# Interface substitutions in a nanobody against a bacterial antibiotic biosynthesis monooxygenase

Target monooxygenase: MPEPLLTVVAELNAAPGKESELRDALLALIAPTRVEDGCVQYDLHESTDTPGQFVFYENWTSRDHLDRHLASPHLEAVKPRFGELLAAPPRILTYTRIG

Starting nanobody: QVQLVETGGGLVQPGGSLRLSCTASGFTVSKVIMRWVRQAPGKGLEWLSGITSGDGYTTYADSVKGRFTISRDNAKNTLYLQMNSLQPDDTAVYFCAADDPFPGWVYILLLFDFYWGQGTQVTVSS

The site comprised a largely helical stretch of the target, from Asp64 to Phe82, and the loop and strand from Pro89 to Ile92. The binder's CDR2 faced the charged end of the helical stretch, CDR1 and framework Trp47 covered its middle, and CDR3 reached toward the strand. Numbering runs sequentially along each chain and follows no antibody scheme.

All structures and binding effects described here were predicted computationally, not measured in a laboratory. Each step was made on the running best and compared with it, and only improvements were carried forward.

## The helical face and the edge of CDR3

The first step, T52Y, was classified as strongly affinity-reducing in the prediction. The binder's Thr52 had rested against target Asp67 and Arg68, and with tyrosine there the complex could not be modelled reliably. The ring was probably too large for a position so near the helix.

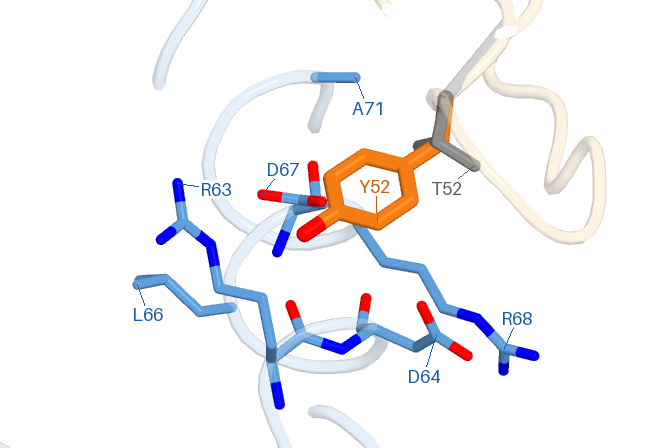
T52Y laid onto the earlier pose, with the old side chain gray, the new one orange, and target residues including Asp67, Arg68 and Ala71 blue. Each close-up shows one of several predicted models, with close polar atoms joined by dashes; the discussion ignores those that don't recur across predictions.

Evaluating I108V with L111G suggested essentially unchanged binding. In CDR3, Ile108 had grazed target residues Pro90 to Leu93, while Leu111 had lain against the target's Lys79 and Ile92. Neither replacement held a steady contact, the pose shifted, and binder Phe112 left target Pro89. This packing apparently contributed little, or the new pose compensated.

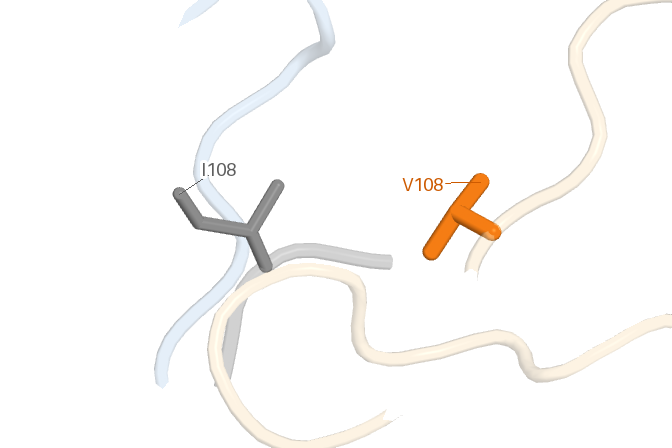
I108V, with the old binder laid onto the new pose and no target residue near enough to draw.

I33E and T59D, when placed in the running best, shifted predicted binding sharply for the worse. Binder Ile33 had covered target Leu70, while binder Thr59 had touched target Ala71 and Pro73 and hydrogen-bonded to the Ala71 backbone. No dependable pose remained. Carboxylates plausibly suited these nonpolar surfaces poorly, although either substitution could have been responsible.

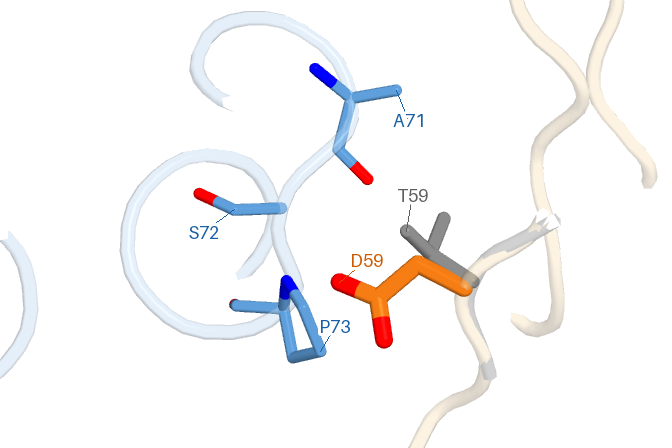
T59D laid onto the earlier pose, beside target Ala71, Ser72 and Pro73.

Y107W was flagged as probably indistinguishable from the running best in predicted affinity. Tyr107 of CDR3 had no consistent partner, and tryptophan only brushed target Pro90 and Ile92, presumably burying too little surface to matter.

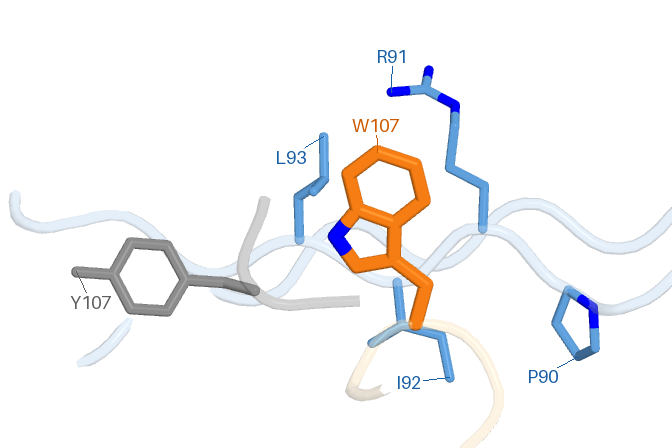
Y107W near target Pro90 to Leu93, with the old binder laid onto the new pose.

With F112M swapped in, the nanobody was expected to bind much like the running best. Its Phe112 had nestled against target Phe82, Pro89 and Pro90, whereas methionine found no lasting contact. The ring therefore seemed dispensable in this pose.

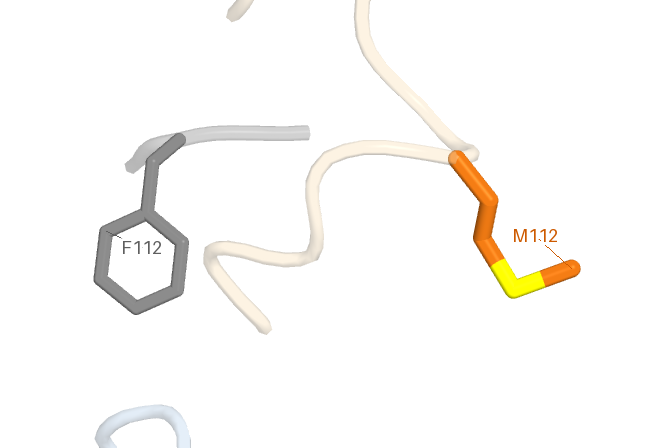
F112M, with the old binder laid onto the new pose and no target residue within drawing range.

The T52L and F112L substitutions greatly reduced predicted affinity. Binder Thr52 had met target Asp67 and Arg68, and binder Phe112 the patch around target Phe82, but the variant could not be placed with confidence. Since methionine had been tolerated at 112, added bulk at 52 was the likelier cause.

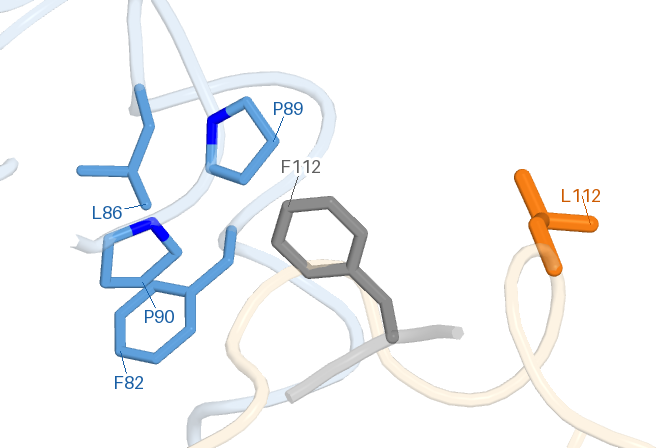
F112L laid onto the earlier pose, among target Phe82, Leu86, Pro89 and Pro90.

The variant carrying R35L and Y107I was classed as far weaker in computed affinity. Arg35 of CDR1 had formed a salt bridge with target Glu76, despite lying near target Lys79, whereas binder Tyr107 had held no steady contact. The variant had no convincing pose, most plausibly because leucine could not supply that charge pairing.

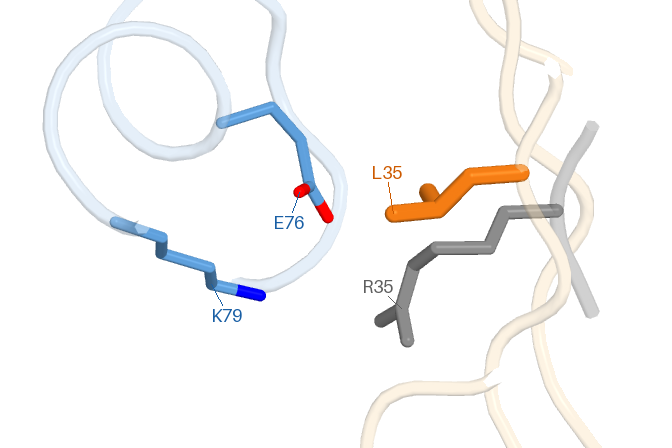
R35L beside target Glu76 and Lys79.

Modelling T52R with I108E suggested much poorer binding. The pose became uncertain once the binder lost Thr52, which had lain on target Asp67 and Arg68, and Ile108, which had skimmed the strand. A third larger residue at 52 again pointed to crowding, though a new charge near target Pro90 and Ile92 may also have contributed.

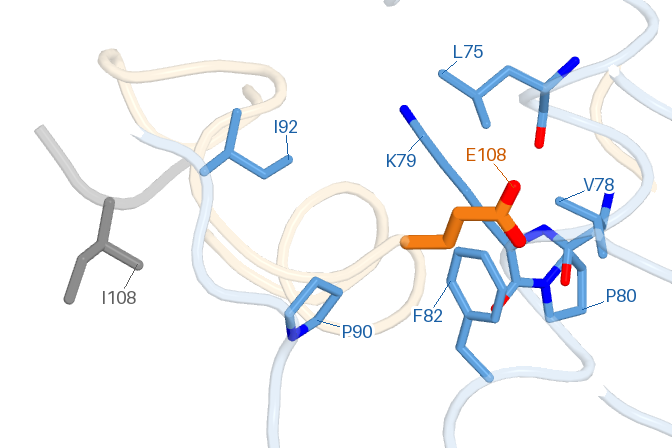
I108E laid onto the earlier pose, with target residues including Lys79, Phe82, Pro90 and Ile92.

I108V, placed alone in the running best, left predicted binding about where it was. Valine settled against target Ile92, replacing isoleucine's glancing contacts along the strand. The two branched hydrophobic side chains appeared interchangeable, and the starting design remained the running best.

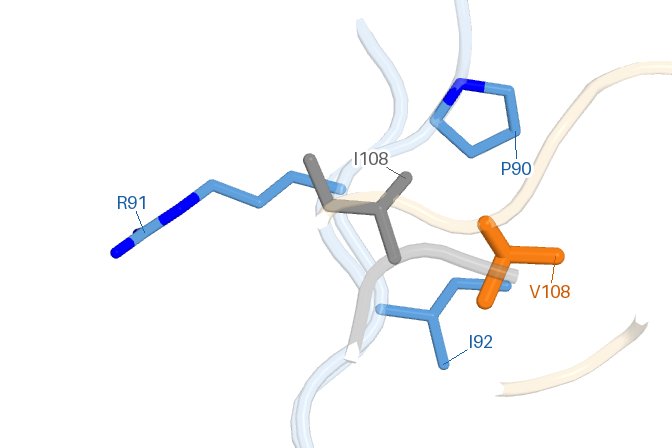
I108V beside target Pro90, Arg91 and Ile92.

## CDR2 and the aspartates of the helix

S53P with G54R was flagged as probably binding far more tightly in the model. Binder Ser53 had hydrogen-bonded to target Asp67, and proline leaned on that residue instead. Where Gly54 had lacked a partner, the binder's Arg54 formed salt bridges with target Asp64 and Asp67, despite the target's nearby Arg63. Binder Ile33 also gained target Ala71, while binder Phe112 lost target Pro89.

The paired salt bridges offered the simplest explanation, although proline may also have stiffened the loop. Both substitutions were carried forward.

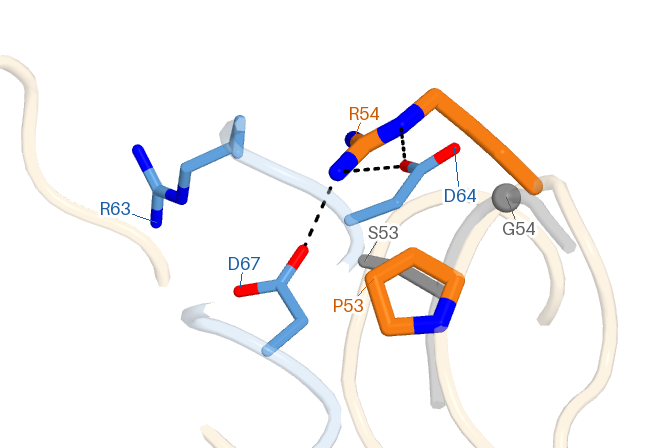
G54R and S53P opposite target Arg63, Asp64 and Asp67.

## Hydrophobic contacts of CDR3 and CDR1

Swapping in W105G and L110W gave a stronger predicted binder. Binder Trp105 had lain on target Leu93, which glycine only grazed, along with Ile92. Binder Leu110 had scarcely reached target Lys79, but tryptophan spread across the target's Leu86, Ala88, Pro89 and Pro90. Binder Tyr107 also met target Arg63. Covering the nonpolar patch may have driven the gain, but the substitutions were not tested separately. Both were retained.

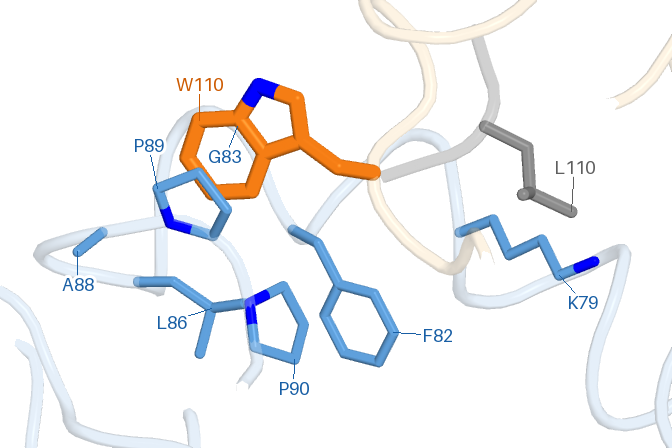
L110W with target residues including Leu86, Ala88, Pro89 and Pro90.

The I33G and W110F substitutions severely reduced computed affinity. Glycine gave up the contacts of binder Ile33 with target Leu70 and Ala71. Phenylalanine at 110 left the tryptophan's patch for target Phe82 and Gly83. Both changes removed nonpolar surface, and either could have accounted for the loss.

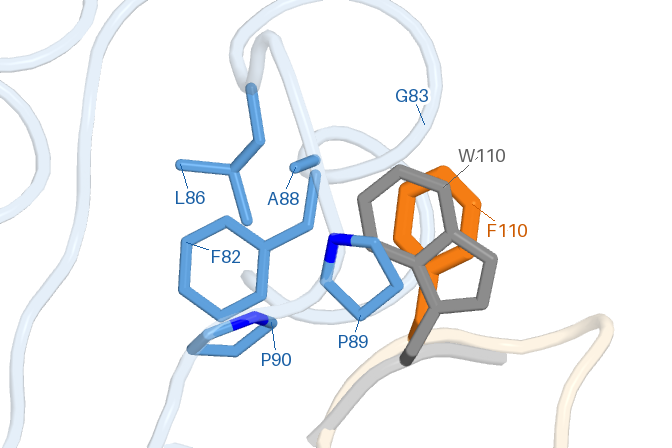
W110F with target residues including Phe82, Gly83, Leu86 and Pro89.

The combination of I33W and L109Y was classified as strongly affinity-reducing in the model. Binder Trp33 kept target Leu70 but exchanged Ala71 for Asp67, hydrogen-bonding to its backbone. Binder Leu109 had fitted among target Phe82, Pro90 and Ile92, whereas tyrosine merely brushed Pro90. Binder Leu111 also lost target Pro80, and binder Arg54 was no longer near target Arg63. The larger rings may have disturbed the fit by more than a hydrogen bond could repay.

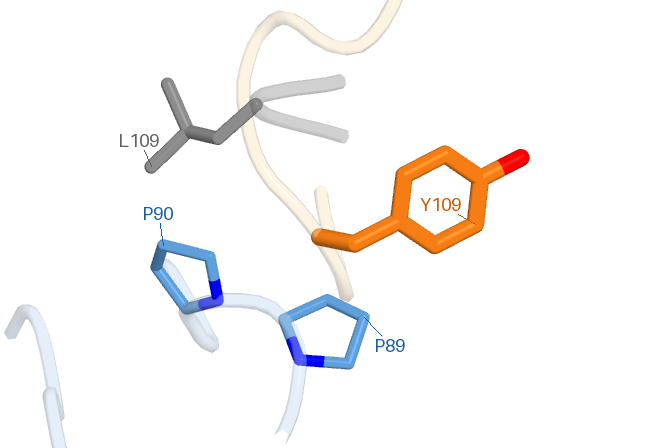
L109Y near target Pro89 and Pro90, with the old binder laid onto the new pose.

Modelling G105R with L111V suggested little change in binding. Arginine at 105 lost glycine's faint contact with the strand, and binder Tyr107 parted from target Arg63. Valine at 111 kept leucine's contact with target Pro80 and added Lys79. These differences seemed minor or offsetting, and neither substitution was kept.

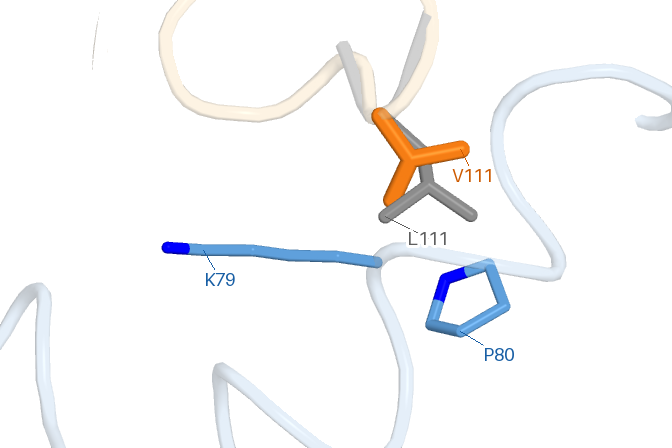
L111V beside target Lys79 and Pro80.

## Acidic positions in CDR2 and CDR3

D55G and Y57W, introduced into the running best, shifted predicted binding very unfavorably. Binder Asp55 had formed a salt bridge with target Arg68 and pressed against target Asp64, whereas glycine retained only a trace of the latter contact. Tryptophan at 57 lay on target Arg68, as tyrosine had. Binder Arg54 lost both salt bridges and its proximity to target Arg63, while binder Phe112 gained target Lys79. The pair had apparently unsettled the wider charge network of CDR2.

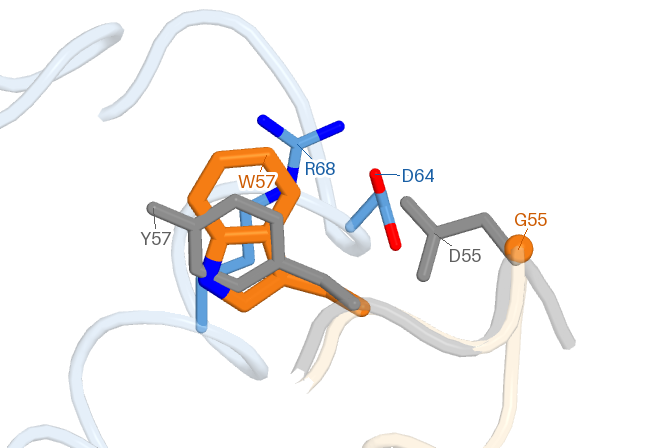
D55G and Y57W opposite target Asp64 and Arg68.

D113G was flagged as probably tighter than the running best in predicted binding, and was retained. Neither aspartate nor glycine at this CDR3 position touched the target steadily, so direct contacts did not explain the gain. Elsewhere, binder Ile33 reached target Asp67, binder Arg35 hydrogen-bonded to the backbone of target Leu70, and binder Val106 met target Arg91. The binder's Tyr107 and Trp110 lost target Arg63 and Ala88, respectively. Glycine may have let the loop settle differently.

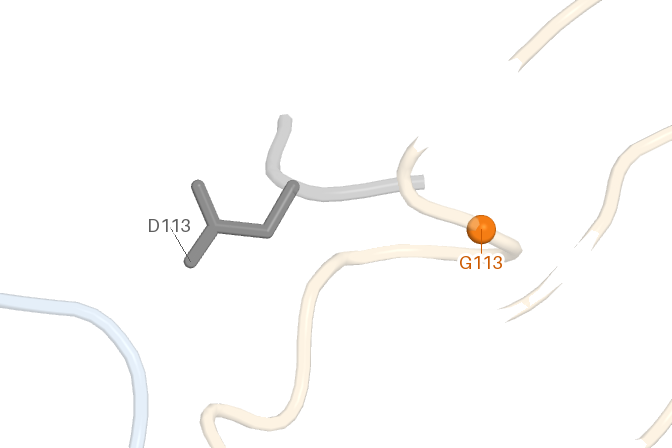
D113G, with the old binder laid onto the new pose and no target residue close enough to show.

## The assembled interface

The best design overall carried S53P, G54R, W105G, L110W and D113G. Its interface was modelled with confidence, and its predicted binding was far better than that of the start.

Final nanobody: QVQLVETGGGLVQPGGSLRLSCTASGFTVSKVIMRWVRQAPGKGLEWLSGITPRDGYTTYADSVKGRFTISRDNAKNTLYLQMNSLQPDDTAVYFCAADDPFPGGVYILWLFGFYWGQGTQVTVSS

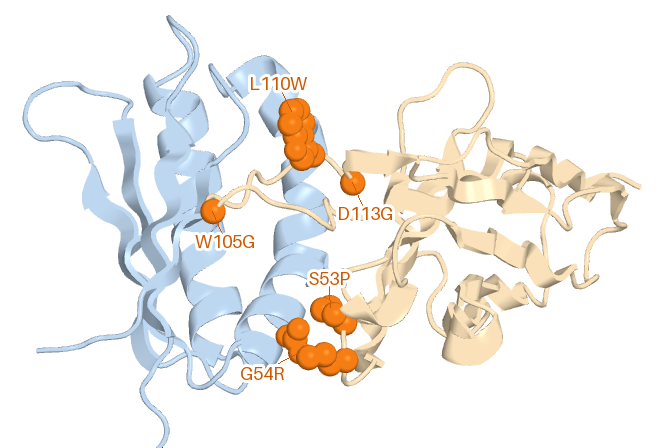
The final complex, with the target pale blue, the binder pale orange, and side chains that differ from the start as orange spheres.

Along the helical face, the predictions favored complementary charges: binder Arg54 against target Asp64 and Asp67, binder Asp55 against target Arg68, and binder Arg35 against target Glu76. Around these, they favored compact, uncharged side chains at the binder's Ile33, Thr52, Pro53 and Thr59, flanked by its aromatic Trp47 and Tyr57.

In CDR3, they favored leucine at 109 and tryptophan at 110 near the target's Pro89 and Pro90, with glycines at 105 and 113. In the final model, binder Tyr107 and Leu109 made backbone hydrogen bonds with target Ile92 and Pro90, respectively. Binder positions 107, 108, 111 and 112 had each tolerated another hydrophobic residue in earlier designs.

The clearest thing to avoid was bulk at binder position 52. Paired substitutions also argued, less directly, against acidic residues beside nonpolar target surfaces, large size changes at 33, a larger ring-bearing residue at 109, a smaller ring at 110, and removing the charges at 35 or 55.